Editing a nanobody against a phage antirepressor domain

The target is a phage antirepressor N-terminal domain-containing protein from Escherichia coli: MNSIAILEAVNTSYVPFNGQQIITAMAAGVAYVAMKPIVENLGMSWSTQQTKLMKQISKFNCVHMNMVAADGKLRKLLCLPLEKLSGWLFSINPEKVRA

The starting binder is a nanobody, numbered sequentially along its chain: QVQLVETGGGLVQPGGSLKLSCAASGSLSSFFLVGWYRQAPGKQRELVATMFFAGITKSEDSVKGRFTISRDNAKNTVYLQMNSLKPEDTAVYYCNAVRLGKGIEYYWGQGTQVTVSS

Predicted structure:
Amino acid sequence: MNSIAILEAVNTSYVPFNGQQIITAMAAGVAYVAMKPIVENLGMSWSTQQTKLMKQISKFNCVHMNMVAADGKLRKLLCLPLEKLSGWLFSINPEKVRA
Amino acid sequence: QVQLVETGGGLVQPGGSLKLSCAASGSLSSFFLVGWYRQAPGKQRELVATMFFAGITKSEDSVKGRFTISRDNAKNTVYLQMNSLKPEDTAVYYCNAVRLGKGIEYYWGQGTQVTVSS
Repeated sequence: MNSIAILEAVNTSYVPFNGQQIITAMAAGVAYVAMKPIVENLGMSWSTQQTKLMKQISKFNCVHMNMVAADGKLRKLLCLPLEKLSGWLFSINPEKVRA
Repeated sequence: QVQLVETGGGLVQPGGSLKLSCAASGSLSSFFLVGWYRQAPGKQRELVATMFFAGITKSEDSVKGRFTISRDNAKNTVYLQMNSLKPEDTAVYYCNAVRLGKGIEYYWGQGTQVTVSS
């Protein structure tokens, strides 16, 4: 357990989805998505999933993304690269992978 | 509830192109993500391309530069444009969709065969 990479967002977008805002950001040429809105959209406990993700930082390339919100406040969000999102989604329920 | 139907498969020569369609019985805008998977005989099903909410897309490394996922919301259809096809692309291609509702809803189509052979 230890350091998670901390990245500075270059481009932040708030994408409406299913009545909630999904947060995406670019850093170092890679697209990331903030995980808390996704976990909550799924009806899951953020504290539980955050703990699990922090144990799997290298598997999912988790980062803390620093970004400045429209109100000028700094936000630090646990993010995954967008390319890892499908893998994470199926890992939380293996039955979704099979037909 | 939601049904997915894949079409567009067939026999094609190496170097050729095909465009697969995945028609959904519900609104595509309600899906969190839609993915194309493929399964060759004796192999595990593998992810090929993904379309995330708001149209963000990714093609996997094995097909990057050759396959492109897109959609037409008016037709409730997601596409997989396959170019520069190789014999190793031969597989049954499946459409998968995930919707976030009171839980996680997963939908799979029945698949469409793509055969790349001279």

Every structure and every verdict on binding here comes from computation rather than measurement.

Does T50H, in the binder's CDR2, cost us anything in binding?

Prediction: Yes, binding is lost relative to the start. Thr50 has no consistent contact with the target, yet with histidine the model cannot place the binder reliably. The ring may be too bulky here, though the contacts cannot confirm that.

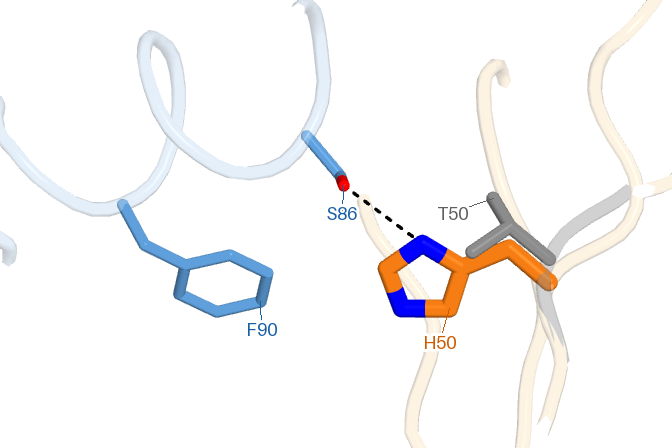
T50H near target Ser86 and Phe90, with the old side chain gray, the new one orange and the target's residues blue. Throughout, dashed lines are the polar contacts of just the one model drawn; the description keeps to bonds found in a majority of the models.

Does V98I, in CDR3, weaken or strengthen the binder's grip?

Prediction: It strengthens it, and this becomes the running best. Val98 only grazes target Leu89, while isoleucine rests against both Leu89 and Phe90. Its extra carbon probably fills space along this hydrophobic helix face. Binder Phe32, Leu33 and Tyr106 also gain contacts, although Tyr37 loses target Phe90.

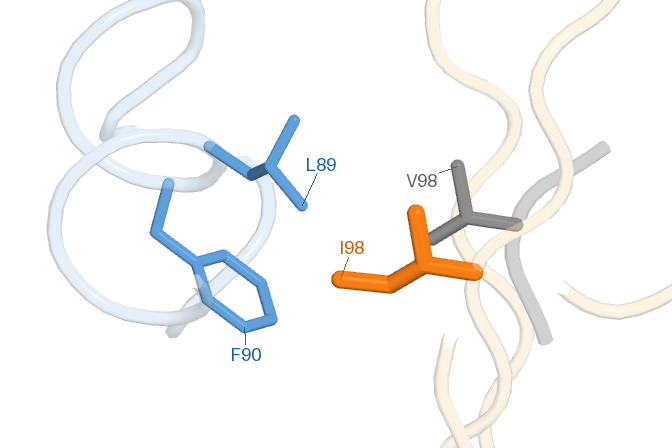
V98I beside target Leu89 and Phe90.

What does Y106F, in CDR3, do to complex formation?

Prediction: It is disfavored relative to the running best. Tyr106 hydrogen-bonds to target Asn93 and the backbone of Leu89, and lies against Leu89, Phe90, Asn93 and Lys96. Phenylalanine keeps only the packing with Leu89 and Phe90, suggesting that the hydroxyl anchors the ring.

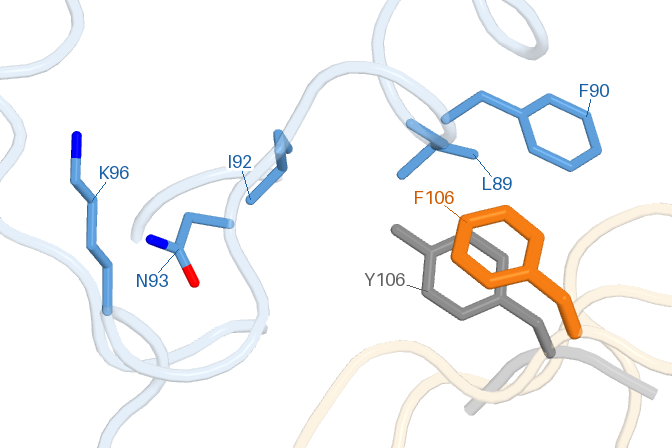
Y106F with target Leu89, Phe90, Ile92, Asn93 and Lys96.

Would the E105S variant, also in CDR3, outcompete the running best?

Prediction: No, plausibly it would lose. Neither glutamate nor serine makes lasting contact with the target. Elsewhere, binder Phe53 loses target Val33 and binder Leu100 loses target Asn41, but the contacts do not reveal why.

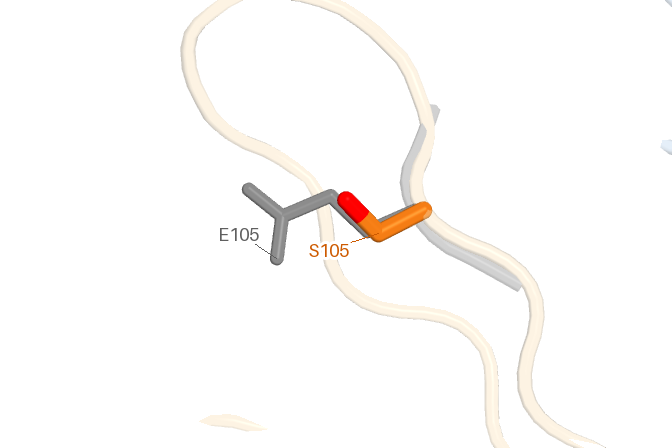
E105S, with no target residue close enough to draw.

Does F52L, in CDR2, make this a weaker binder?

Prediction: Not weaker; much stronger, in fact, and the edit is carried forward. Both side chains meet target Leu82, so the differences lie around them. Binder Tyr37 gains a hydrogen bond to target Ser86, and binder Leu47 and Thr50 reach target Glu83 and Leu82, respectively. Binder Leu33 and Phe53 give up some contacts. The smaller leucine may let this face of the nanobody settle closer to the helix.

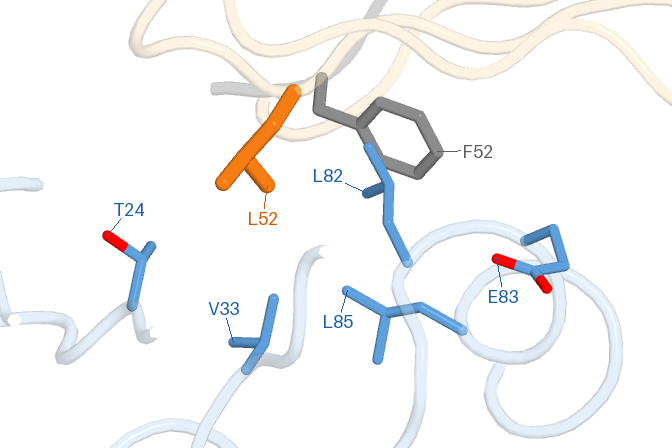
F52L among target Thr24, Val33, Leu82, Glu83 and Leu85.

Is there a binding cost to I56L, further along CDR2?

Prediction: No cost; binding holds about level, and the running best keeps isoleucine. Ile56 touches target Thr24 and Leu82, whereas leucine touches Thr24 and Ala31. Trading one hydrophobic neighbor for another appears to be an even exchange.

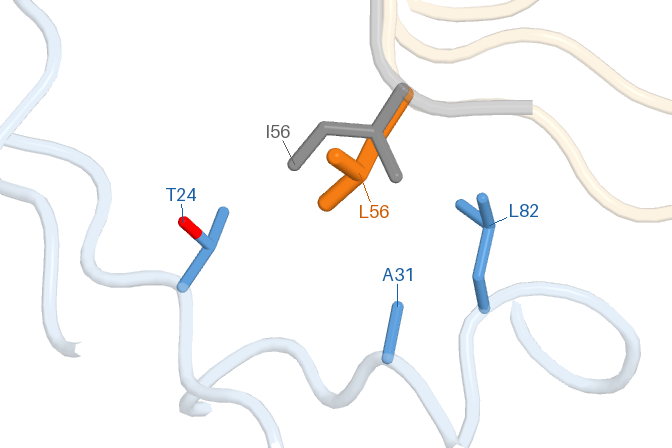
I56L with target Thr24, Ala31 and Leu82.

Does F53V, in CDR2, loosen or tighten the grip?

Prediction: It loosens it. Phe53 spreads across Val15, Phe17 and Ile22 on the target's strands, while valine reaches only Phe17. The short side chain probably leaves too much of this nonpolar patch uncovered.

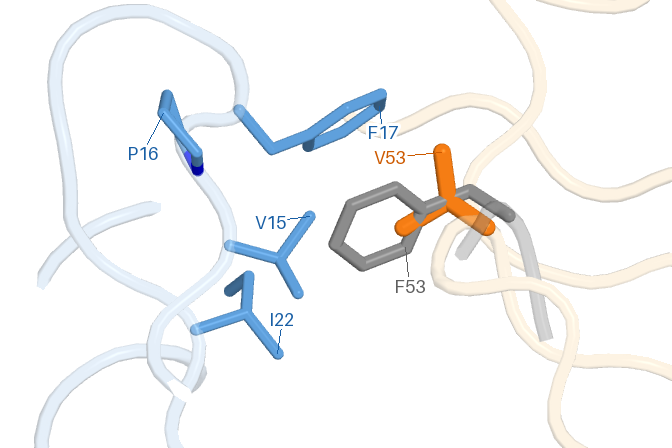
F53V with target Val15, Pro16, Phe17 and Ile22.

How does F53Y affect complex formation?

Prediction: The complex is less favored than with the running best. Tyrosine retains target Val15 and Phe17 and adds Pro16, including a hydrogen bond to its backbone, but it loses Ile22. The new bond may draw the ring away from a better hydrophobic fit.

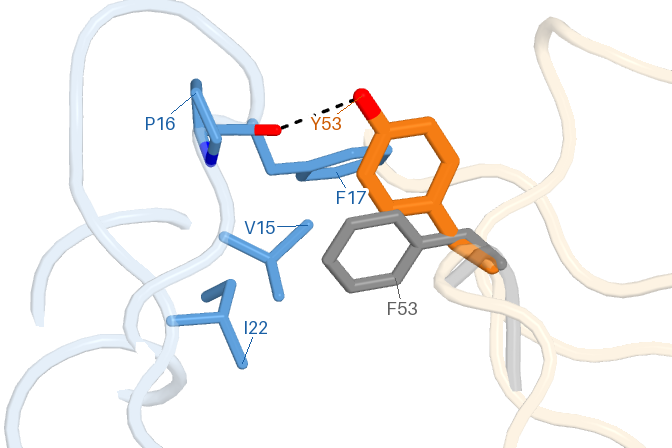
F53Y with target Val15, Pro16, Phe17 and Ile22.

Would N96S, at the base of CDR3, beat the running best to the target?

Prediction: No, plausibly it would lose by a wide margin. Asn96 only brushes target Phe90, yet the serine variant has no dependable docked position. So light a contact does not explain the drop; asparagine may help support the binder's own loop.

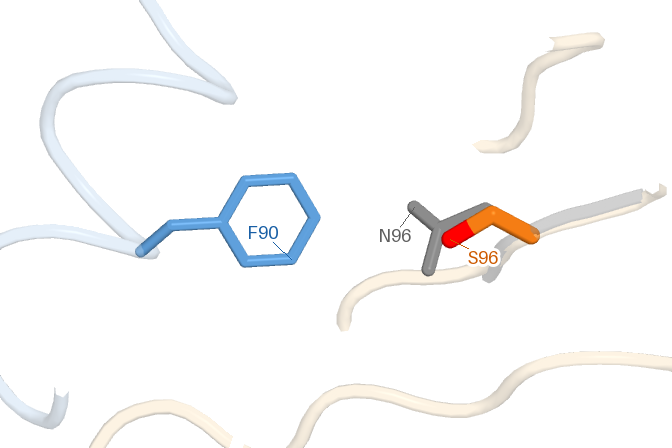
N96S laid onto the earlier design's pose, beside target Phe90.

Is the binder any weaker with F53P in CDR2?

Prediction: Yes, far weaker. Like valine, proline keeps target Phe17 and misses Val15 and Ile22. Binder Ile56 also loses target Leu82, and binder Tyr106 loses its hydrogen bond to target Asn93. Proline's backbone constraint may add a distorted loop to the cost of removing the aromatic ring.

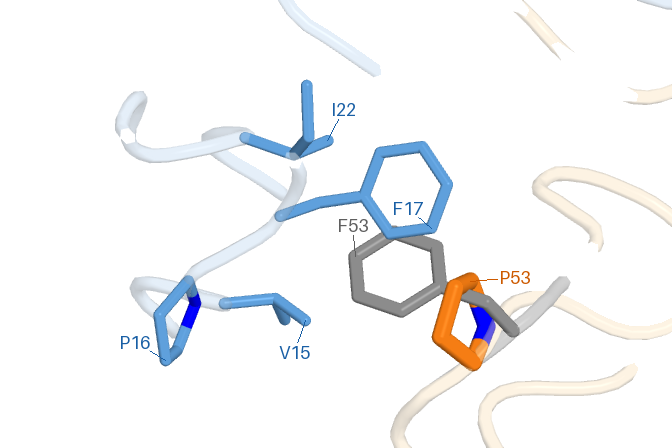
F53P with target Val15, Pro16, Phe17 and Ile22.

Does I104P, in CDR3, cost us any binding?

Prediction: No, it gains binding and becomes the running best. Proline keeps isoleucine's contacts with target Leu42 and Ile92 and adds Leu89. Binder Leu100 reaches target Asn41, while binder Tyr106 picks up target Val97 and now hydrogen-bonds to the backbone of Asn93. The compact ring plausibly fits between these helix residues while steadying the loop.

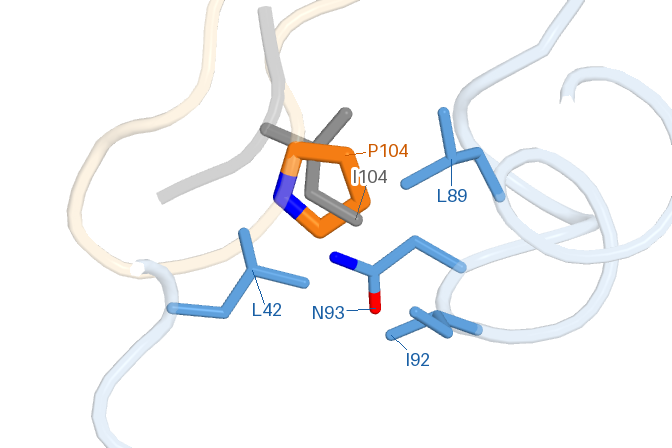
I104P among target Leu42, Leu89, Ile92 and Asn93.

Does P104G, at the same site, weaken or strengthen the hold on the target?

Prediction: It weakens it sharply. Glycine scarcely meets target Leu42 and loses Leu89 and Ile92. Binder Phe32, Tyr37 and Ile98 also shed contacts, and gains elsewhere do not compensate. Since isoleucine and proline both do better, the site seems to need hydrophobic filling, and glycine's flexibility may add to the damage.

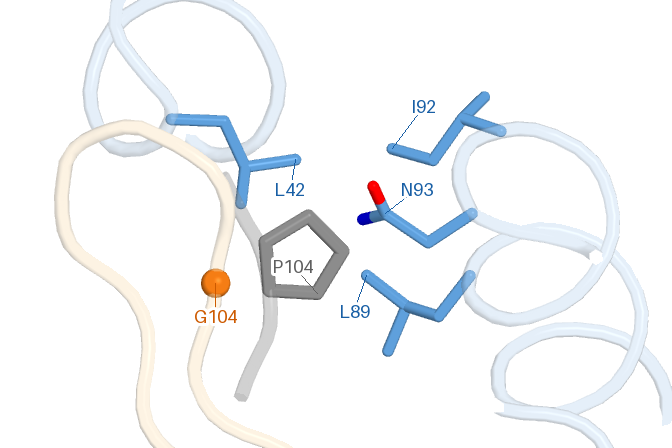
P104G with target Leu42, Leu89, Ile92 and Asn93.

What happens to complex formation with F32Y, in CDR1?

Prediction: It is strongly disfavored. Phe32 nestles among target Phe17, Ile22, Ile38, Leu85 and Leu89, and tyrosine keeps all but Leu89. Binder Leu100 loses target Phe17 and its backbone hydrogen bond to Asn18, and binder Tyr106 loses its bond to the target's Asn93 backbone. A hydroxyl is costly to bury in an oily pocket, and making room for it may displace CDR3.

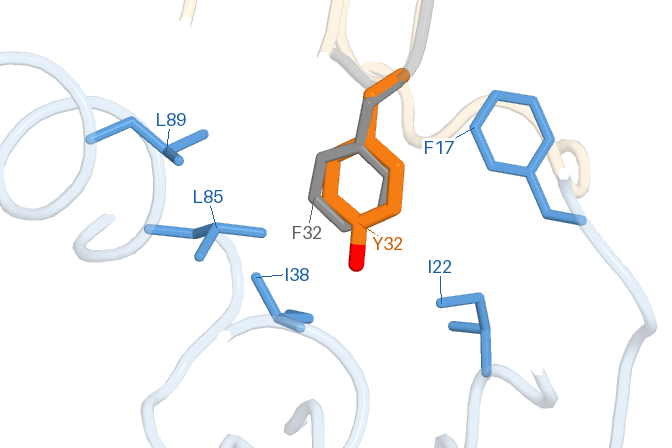
F32Y among target Phe17, Ile22, Ile38, Leu85 and Leu89.

Would the G103L variant, in CDR3, outcompete the running best?

Prediction: Plausibly not; they look evenly matched, and glycine stays. Gly103 skims target Leu42, whereas leucine leans on Asn93. Binder Phe53 also gains target Pro16. A hydrophobic side chain probably earns little against a polar loop residue.

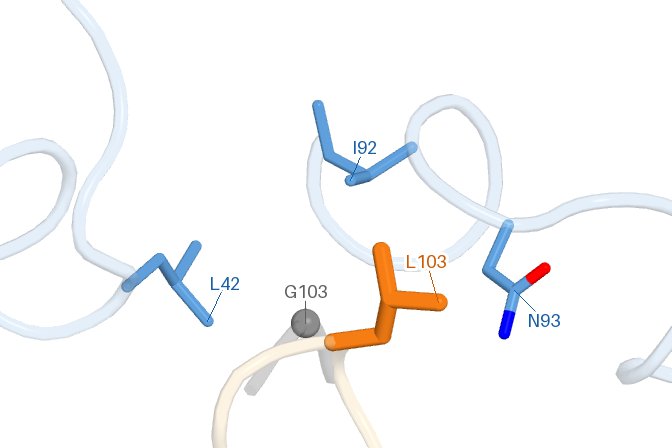
G103L near target Leu42, Ile92 and Asn93.

Does L33G, in CDR1, leave us with a weaker binder?

Prediction: Yes, a much weaker one. Leu33 sits against target Leu85 and Ser86, and with glycine the model finds no convincing arrangement of the complex. Removing the side chain likely opens a gap against the helix and may also loosen the loop carrying binder Phe32.

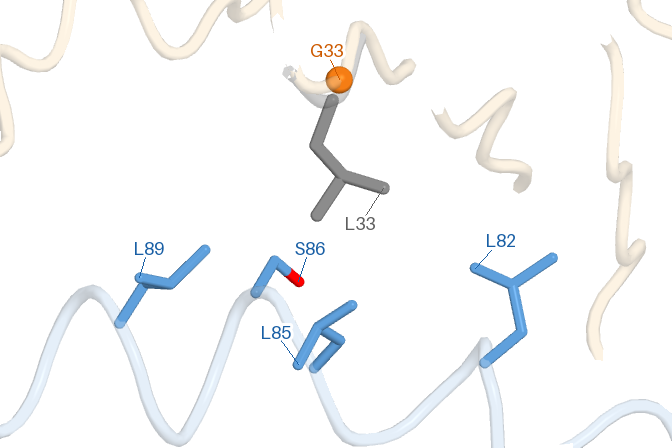
L33G laid onto the earlier design's pose, near target Leu82, Leu85, Ser86 and Leu89.

Do we give up any binding with L52D, in CDR2?

Prediction: Yes, a great deal. Leu52 rests on target Leu82, which aspartate hardly reaches. Binder Tyr37 loses target Ser86 and Phe90, and binder Leu47 loses target Glu83, despite new contacts from binder Phe53 and Gly103. A charge probably suits this hydrophobic spot poorly, so leucine's advantage over phenylalanine looks like a matter of being smaller while staying nonpolar.

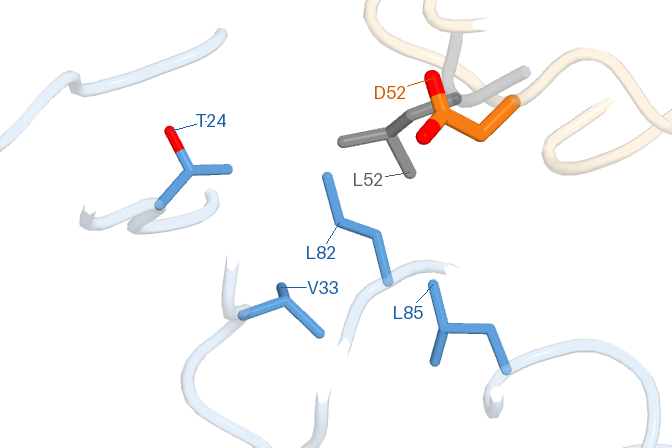
L52D with target Thr24, Val33, Leu82 and Leu85.

Does F31Y, in CDR1, strengthen or weaken the grip?

Prediction: Neither; the grip is essentially unchanged, and the edit is not kept. Both rings make only glancing contact with target Phe17. Unlike at binder position 32, the hydroxyl here can presumably stay in water.

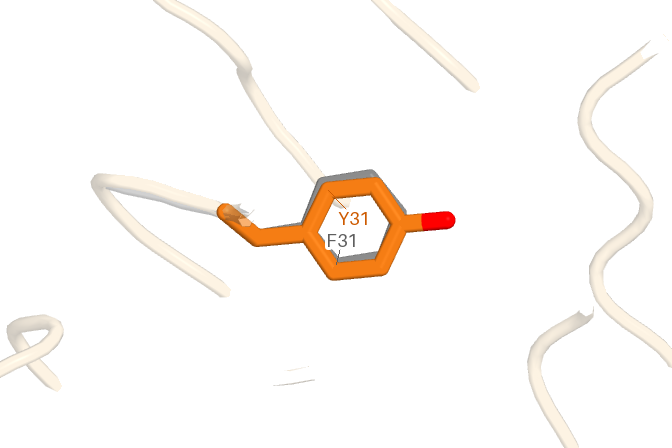
F31Y, with no target residue near enough to be shown.

What is the effect of Y106N, in CDR3, on complex formation?

Prediction: It is disfavored. Tyr106 hydrogen-bonds to the backbone of target Leu89 and Asn93, and its contacts extend over Phe90, Lys96 and Val97. Asparagine retains only Phe90. Taken with Y106F, this suggests that the site needs both the ring's reach and a polar tip.

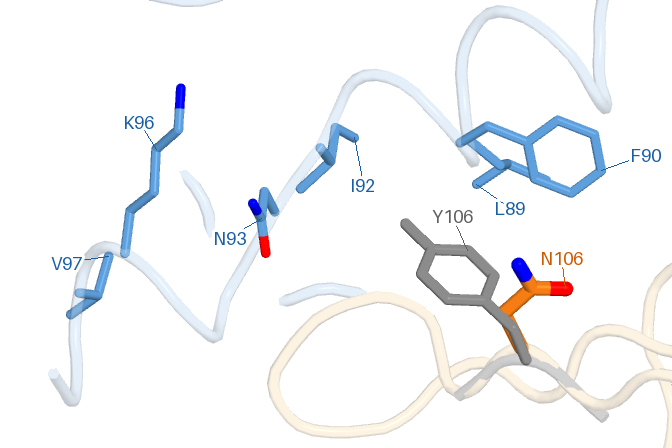
Y106N with target Leu89, Phe90, Ile92, Asn93, Lys96 and Val97.

Would L33F, in CDR1, win out over the running best?

Prediction: No, plausibly it would lose badly. Phenylalanine keeps target Ser86 but loses Leu85. Binder Leu47, Thr50 and Ala54 also lose contacts, and new hydrogen bonds from binder Gly103 and Trp108 do not make up the difference. The ring may prop the surfaces apart. With glycine also faring poorly, this site appears to be particular about size.

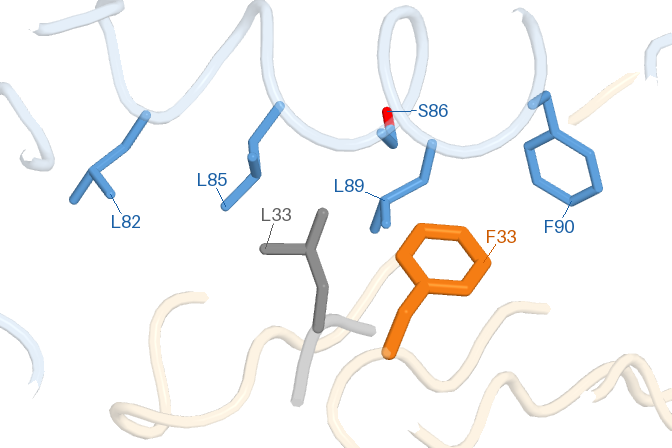
L33F with target Leu82, Leu85, Ser86, Leu89 and Phe90.

The best design overall carries V98I, F52L and I104P, one edit from each step that improved on the running best. It is predicted to bind far better than the start, and its interface is modelled with confidence.

Its sequence is: QVQLVETGGGLVQPGGSLKLSCAASGSLSSFFLVGWYRQAPGKQRELVATMLFAGITKSEDSVKGRFTISRDNAKNTVYLQMNSLKPEDTAVYYCNAIRLGKGPEYYWGQGTQVTVSS

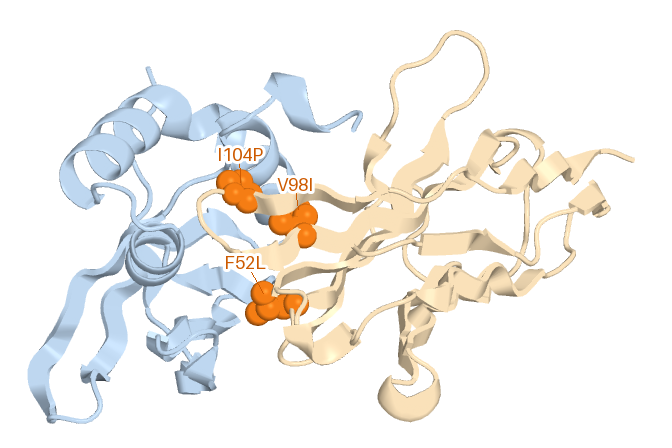
The final complex, with the target pale blue, the binder pale orange and the side chains that differ from the start as orange spheres.

For this target, the predictions favor closely fitted hydrophobic side chains. Binder Phe32 fills the pocket between the target's strands and helices, and Phe53 covers target Val15, Phe17 and Ile22. Both do best as phenylalanine among the residues tried. Along the target helix bearing Leu82, Leu85, Leu89 and Phe90, the preference is for medium aliphatic residues: leucine at binder positions 33 and 52, and isoleucine at 98. Proline at binder position 104 suits the space by target Leu42, Leu89 and Ile92.

The favored polar residue at binder position 106 is tyrosine, which combines broad packing with hydrogen bonds to the target backbone. Binder Tyr37 adds a bond to target Ser86, and binder Leu100 pairs hydrophobic contact with a backbone bond to target Asn18, though neither is edited here. Binder positions 31, 56 and 103 tolerate the swaps tried.

The predictions argue against a hydroxyl on the binder's ring at 32 or 53, valine or proline at 53, aspartate or a bulky ring at 52, glycine at 33 or 104, and phenylalanine at 33. They also favor leaving binder Thr50, Asn96 and Glu105 as they are: each has little or no target contact when edited, yet each replacement lowers predicted binding.